How does a small helical protein get a grip on a surface made largely of polar loops? This site on the DNA repair enzyme Exodeoxyribonuclease III mixes arginines, lysines and histidines with acidic and aromatic side chains, and a binder must replace the water it strips from them with suitable partners of its own. Every structure and every effect on binding described here is computed by a predictive model rather than measured.

Target sequence: MKFVSFNINGLRARPHQLEAIVEKHQPDVIGLQETKVHDEMFPLEEVAKLGYNVFYHGQKGHYGVALLTKATPISVRRGFPDDGEEAQRRIIMAEIPSPLGNITVINGYFPQGESRDHPLKFPAKAQFYQNLQNYLETELKCDNPVLIMGDMNISPTDLDIGIGEENRKRWLRTGKCSFLPEEREWMSRLLKWGLVDTFRQANPQTMDKFSWFDYRSKGFVDNRGLRIDLLLASAPLAERCAETGIDYDIRSMEKPSDHAPVWATFRV

Starting minibinder, 81 residues: SMTPLEQAEELNDKGDLSAEGRREVRDVAAQIVAQIENGQSYLYDREDFGFVATLLEEVGRVDNDPEIDALIDALLDAYLR

Modelled complex:
Amino acid sequence: MKFVSFNINGLRARPHQLEAIVEKHQPDVIGLQETKVHDEMFPLEEVAKLGYNVFYHGQKGHYGVALLTKATPISVRRGFPDDGEEAQRRIIMAEIPSPLGNITVINGYFPQGESRDHPLKFPAKAQFYQNLQNYLETELKCDNPVLIMGDMNISPTDLDIGIGEENRKRWLRTGKCSFLPEEREWMSRLLKWGLVDTFRQANPQTMDKFSWFDYRSKGFVDNRGLRIDLLLASAPLAERCAETGIDYDIRSMEKPSDHAPVWATFRV
Amino acid sequence: SMTPLEQAEELNDKGDLSAEGRREVRDVAAQIVAQIENGQSYLYDREDFGFVATLLEEVGRVDNDPEIDALIDALLDAYLR
């Protein structure tokens, strides 16, 4: 089974990159983040032509997530159980049948957080991570197949930081989000529940592969970026991980997202 | 009256790619860029600049318009500051 996560940064702006993912990877599941389309205007006909069951959770203006699945899910959940109508549309979950039994798939657009001192966005990021932690601990078991994918806006290790040492130090000094000690602690708690970073498991020493590139001007060309798009798998699934990757070719297309597609395959 | 950001959000929800819809998007984006150039970027969240740039990218798929490209550039410069 092949899973692809892609922060598309505007679904209606980038149909060509979604088409390229389907053509090249033929994924069993695609998780999209930053669709930036309200549910009433979701381009369902265009997306469904790609041969997927389509599920979405979007709002006016910002954010929005979607799941595209080959198999019909047993269930789909939009948002956390306690989310009200005003909660940002950042997470969508599905139970997907497989030869391993049902796989819980969680697709998230995690808050970026801005900086440690931001009075609204940093607390919201901390709360989103806590809500996911609570969901894992109360609703799921790590001895069942679980896949969490998405733009997580945290670089889990220093190997995932490719913006240069001077920029790394400046971001830490000014409290800019993505690899603050607080953020790494939140990620560590998720992993300790029973998740494996599939890319890092397959690539223990790789330090030159990133999933997001800092601005239009030369971040991608100079390979200056961060790995912040992750596929985290519970042990029953992680033990079957055959291959992982970050698709630089699709990222290199014209009019691209600032993110690259990230993917993993599992033997089933 | 609606703010330029509220107008951009409404235009995004409409999804109107006609010549009139594209002109309305360009006009709202130009108004936001003018506010940035007049020292009023504080009216906007950094994510708002990214949102308006994405909206321009959507309408820019319909035709190649140097004005749209210039507006995207100005918004992304503000986003990156």

Up, down or flat: where does predicted binding go after I72V, in helix 4 of the binder?

Result: Flat. Neither isoleucine nor the smaller valine makes a lasting contact with the target, so trimming one carbon seems to matter little. The starting design remains the best design so far.

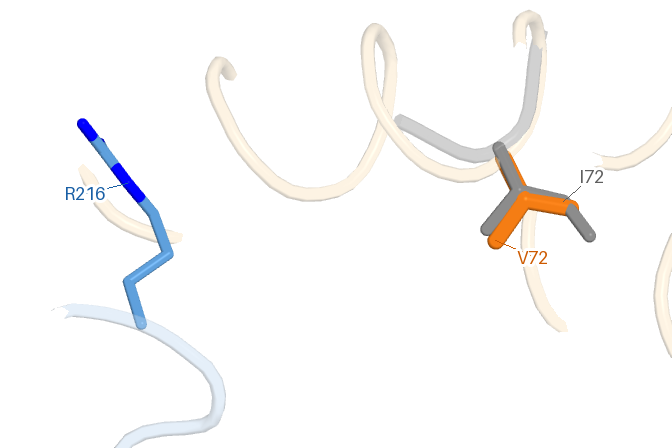
I72V near target R216, with the old side chain in gray, the new one in orange and the target residue in blue. Only one of the repeated predictions is pictured each time, with dashes for its possible hydrogen bonds; the text counts only contacts that most of the models share.

Do G50W and E58N, both in helix 3, leave predicted binding intact?

Result: No, they impair it severely, and neither is kept. Binder E58 lies against target R12 and A13 and forms a salt bridge with the arginine, whereas neutral asparagine keeps only the A13 contact. Binder G50 grazes target K36, while the bulky tryptophan reaches target D258. Elsewhere, binder E57 gains a salt bridge to target R216, and binder R61 loses its hydrogen bond to target H16. The lost charge, the added bulk or both could be responsible.

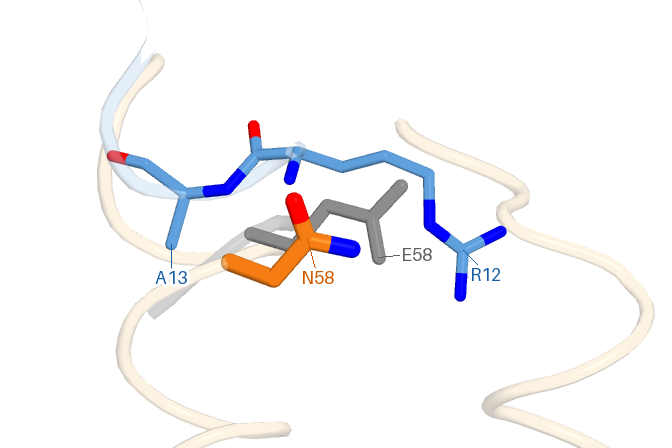
E58N with target R12 and A13.

Better, worse or tie: which tag fits the variant with G15D, in a loop, and E47Y, in helix 3?

Result: Worse, by a large predicted margin, so both are dropped. Binder E47 hydrogen-bonds to target Y63 and pairs with target K121. Tyrosine cannot supply that charge and instead hydrogen-bonds to target Q112. Binder position 15 stays at the fringe, brushing target M41, and a new salt bridge from binder D69 to target K255 does not rescue the variant. Losing the glutamate is a plausible cause, although replacing a loop glycine could also strain the backbone.

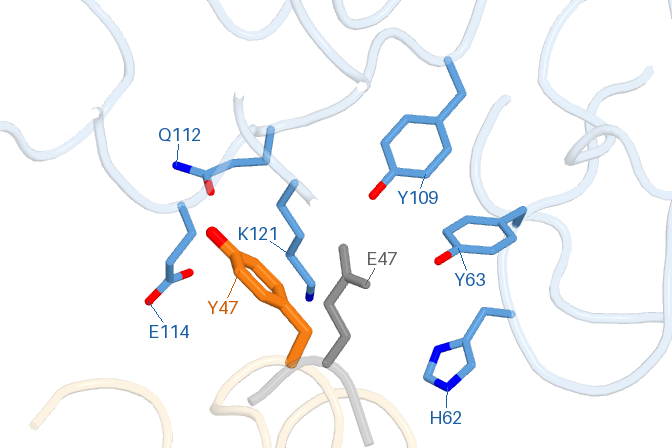
E47Y among target H62, Y63, Y109, Q112, E114 and K121.

True or false: with E10A, in helix 1, the binder is predicted to bind less well than the best design so far?

Result: False; it is expected to bind about as well. Binder E10 only skims target K60, and alanine has no regular partner. The salt bridge from binder R46 to target E114 and the hydrogen bond from binder D48 to target H62 also disappear, at no evident cost. The mutation is not carried forward.

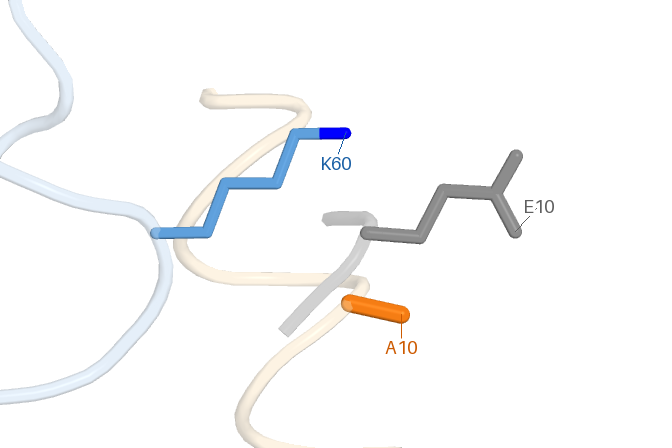
E10A beside target K60.

Is modelled binding up, down or flat after E47I, in helix 3, and L80F, in the C-terminal loop?

Result: Down, and sharply. The model cannot place this variant on the target reliably, so its contacts are unknown. Isoleucine has no way to reproduce the polar bonds from binder E47 to target Y63 and K121, and phenylalanine adds bulk where binder L80 lightly meets target D214 and Y215. Replacing E47 again coincides with a large drop, but again alongside another mutation. Neither is kept.

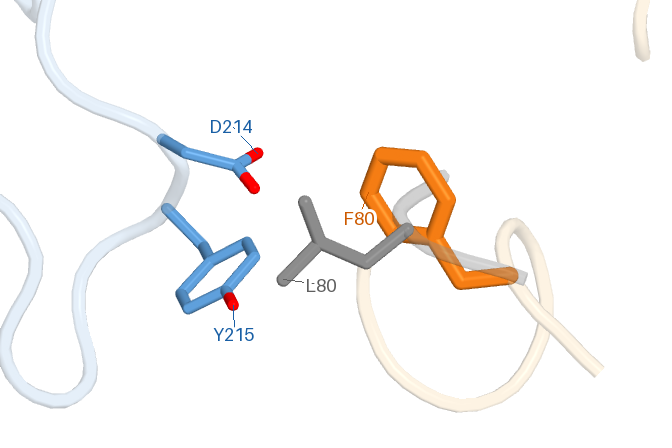
L80F near target D214 and Y215, with the variant laid onto the earlier design's pose.

Does predicted binding survive K14I, in helix 1, together with D48G, in helix 3?

Result: Yes, essentially untouched. Binder position 14 makes only glancing contact with target M41 as either residue. Glycine removes the hydrogen bond from binder D48 to target H62, and binder R46 loses its salt bridge to target E114. Meanwhile, binder E9 bonds to target H62, and binder D13 to target H38 and G61, which may compensate. The starting design stays in place.

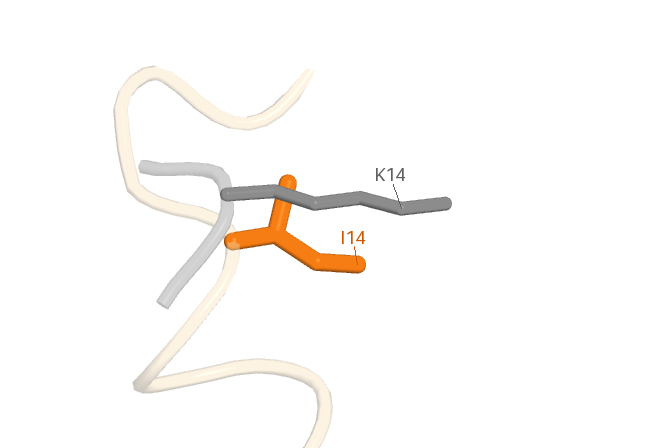
K14I, with no target residue close enough to be drawn.

Should R61E, in helix 3, be tagged better, worse or tie?

Result: Worse, the model predicts. Binder R61 rests against target A13 and P15 and hydrogen-bonds to target H16 and the A13 backbone. Glutamate holds none of these contacts, probably because it is shorter and cannot donate hydrogen bonds as arginine does. The binder keeps R61.

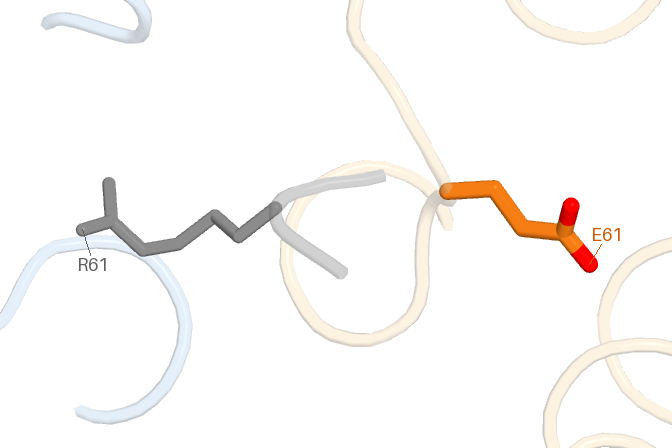
R61E, with the old binder laid onto the new pose and no target residue near enough to be drawn.

True or false: E57S and R61G, both in helix 3, weaken predicted binding?

Result: True; the variant is expected to bind less well and is set aside. Serine gives up the salt bridge from binder E57 to target R14. Glycine gives up the hold of binder R61 on target A13, P15 and H16, and only grazes target K255. This fits a need for arginine at binder position 61, though the cost of each mutation cannot be separated.

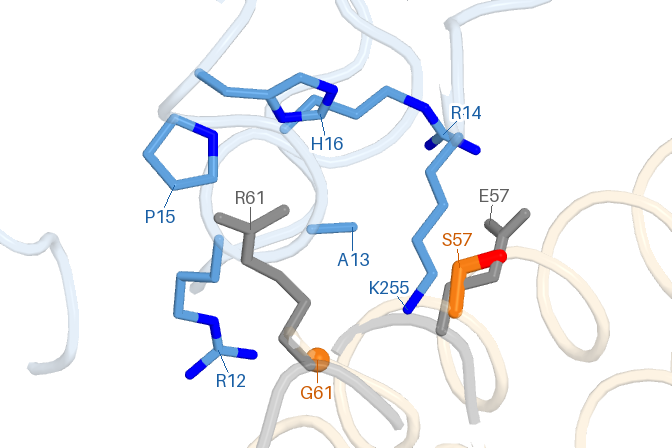
R61G and E57S with target R12, A13, R14, P15, H16 and K255.

Up, down or flat: what is predicted for binding after I72M, in helix 4, and L80S, in the C-terminal loop?

Result: Up. Binder position 72 has no stable target partner before or after. Binder L80 only brushes target D214 and Y215, whereas serine settles against target R216, and a small polar residue may suit those charged surroundings. Binder D13 also gains hydrogen bonds to target H38 and G61, while binder R46 and D48 lose their links to target E114 and H62. This comparison cannot divide the credit, and both mutations enter the best design so far.

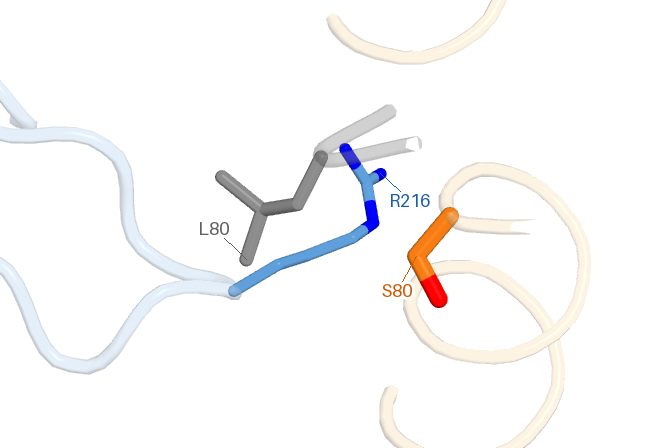
L80S beside target R216, with the old binder laid onto the new pose.

Do N12S, in helix 1, and A19P, in helix 2, leave modelled binding intact?

Result: Yes, and they improve it, so both are carried forward. Serine preserves the hydrogen bonds that binder N12 makes to target R12, but not the one to the backbone of target K36. Nearby, binder E10 gains a salt bridge to target K60, and binder D13 trades its backbone-mediated bonds for packing and a side-chain bond with target H38. Binder position 19 stays off the interface. The smaller serine may let helix 1 seat differently, or proline may stiffen the start of helix 2.

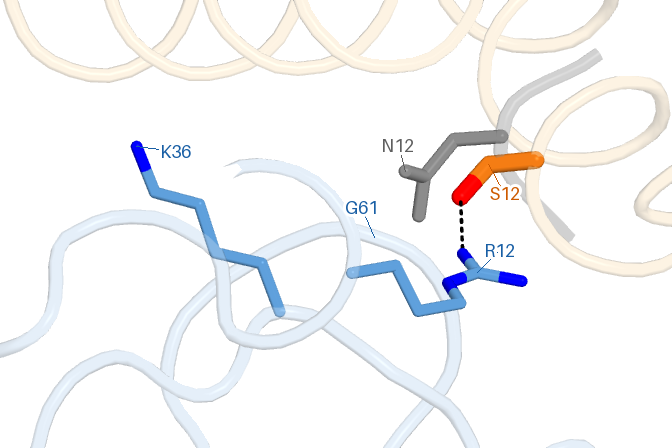
N12S with target R12, K36 and G61.

Which tag does G50E, in helix 3, earn: better, worse or tie?

Result: Worse in the prediction, so glycine stays. In the best design so far, the backbone of binder G50 hydrogen-bonds to target K36. Glutamate loses that bond and brings negative charge close to target E34 and D258. In helix 4, binder D73 and L76 also let go of target R216 and Y215, respectively. Repulsion probably contributes, and the earlier variant containing G50W is consistent with there being little room for any large side chain.

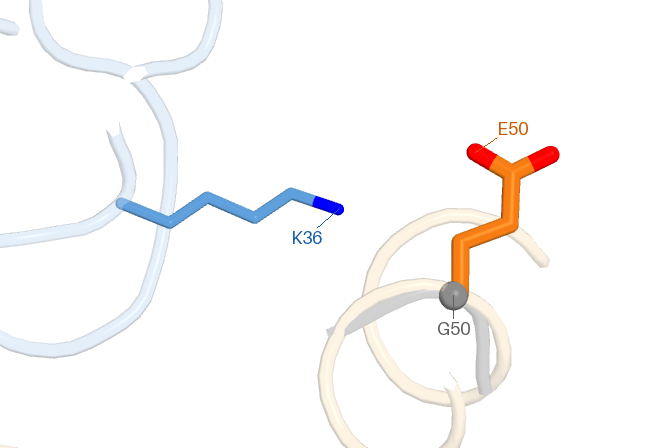
G50E beside target K36.

True or false: with R46V, in helix 3, modelled binding falls short of the best design so far?

Result: True; it falls, and the mutation is dropped. Binder R46 is again paired with target E114 in the best design so far, but short, uncharged valine scarcely reaches target Q112 and E114. Binder D73 loses its bonds to target R216, and binder D45 its packing with target K121. New contacts from binder E47 to target R90 and from binder Y79 to target R216 apparently do not make up the difference.

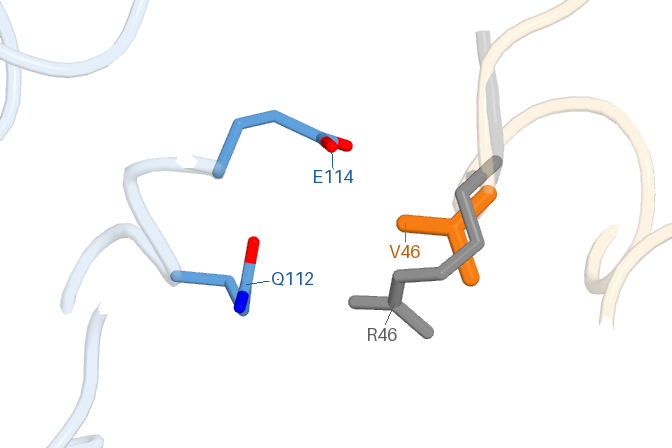
R46V with target Q112 and E114.

Does predicted binding go up, go down or stay flat after R81M, at the binder's C-terminus?

Result: It stays flat. Binder R81 lies against target Q112, W171 and K176, with a backbone hydrogen bond to target D214. Methionine has only a backbone bond to target K176. The arginine's contacts look substantial but seem to add little. The best design so far is unchanged.

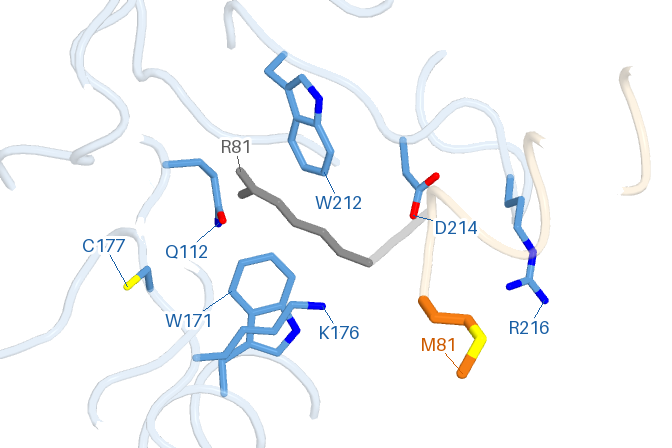
R81M among target Q112, W171, K176, C177, W212, D214 and R216.

Is predicted binding left intact by S12N, in helix 1, with D73E, in helix 4?

Result: No, it is impaired, and neither is kept. Asparagine regains the bond to the backbone of target K36, but binder E10 loses its salt bridge to target K60 and binder D13 returns to its earlier bonding. Binder D73 holds target R216 through a salt bridge and a backbone hydrogen bond, whereas glutamate, with the same charge and one more carbon, makes no lasting contact. Side-chain length may matter at either position.

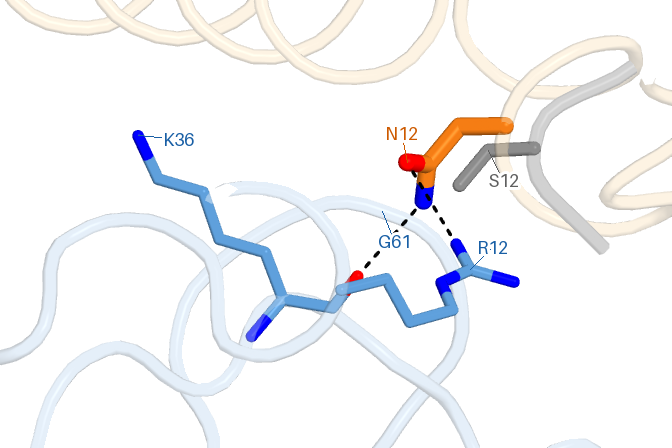
S12N with target R12, K36 and G61.

Better, worse or tie: how does the C-terminal mutation R81Q compare?

Result: A predicted tie. Glutamine gives up the arginine's packing and its backbone bond to target D214, and merely brushes target K176. As with methionine, the chain end appears tolerant. The binder retains R81.

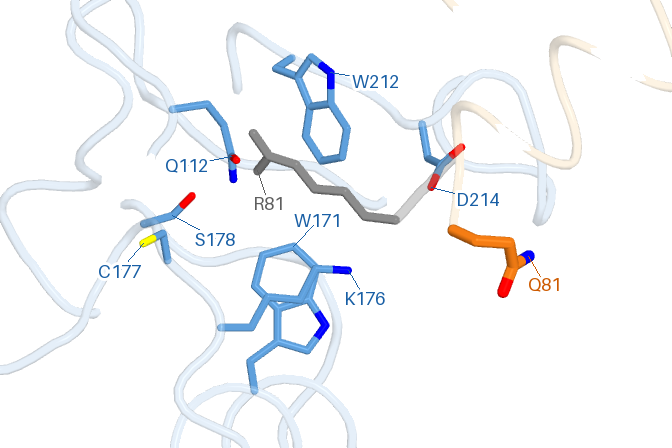
R81Q among target Q112, W171, K176, C177, S178, W212 and D214.

True or false: with M72I, in helix 4, the binder is expected to hold the target less well?

Result: False; it is predicted to bind better, and this becomes the best design so far. Both side chains only skim target R216, so direct contact does not explain the gain. Binder R46 adds a hydrogen bond to target Q112 and packing with target E114, while binder Y79 loses contact with target Y215 and D258. An indirect effect on how the helices sit is possible. The result also suggests that L80S drove the earlier gain it shared with I72M.

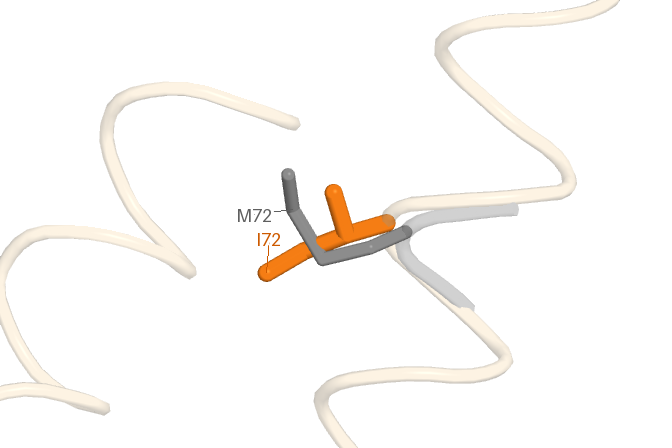
M72I, with no target residue close enough to be drawn.

Up, down or flat: where is modelled binding after D45Y, in the loop before helix 3?

Result: Flat. Binder D45 forms a salt bridge with target K121. Tyrosine instead leans on target H118 and K121, and binder E47 gains packing against target H62 and Y63. The added surface contact may offset the lost charge pair. The mutation is not adopted.

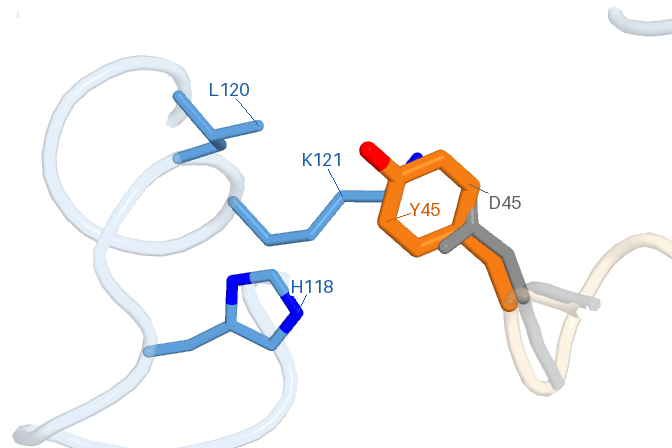
D45Y with target H118, L120 and K121.

The best design overall carries N12S, A19P and L80S. It is predicted to bind far better than the starting design, and its interface is modelled with confidence.

Final sequence: SMTPLEQAEELSDKGDLSPEGRREVRDVAAQIVAQIENGQSYLYDREDFGFVATLLEEVGRVDNDPEIDALIDALLDAYSR

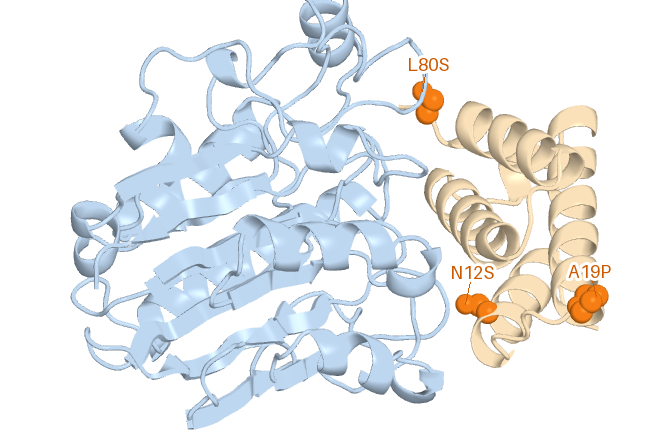
The whole final complex, with the target in pale blue, the binder in pale orange and the side chains that differ from the start as orange spheres.

What does this target want from a binder?

The predictions favor a helix 3 whose charges match the target's locally. Binder E47, E57 and E58 pair with target K121, R14 and R12, respectively, and every variant that removes one fares worse, though always with a second mutation present. Single mutations support arginine at binder position 46, facing target E114, and at 61, reaching target A13, P15 and H16. Binder F51 and T54 lie against target H62 and K36, respectively, but are untested.

On the flanks, the predictions favor short polar side chains, on the evidence of paired mutations: binder S12 at target R12, accompanied by binder P19, and binder D73 and S80 at target R216. Isoleucine is preferred to methionine at binder position 72, while positions 45 and 81 tolerate the replacements tried. The changes to avoid are stripping the paired charges from helix 3 and putting a large or acidic side chain in place of binder G50.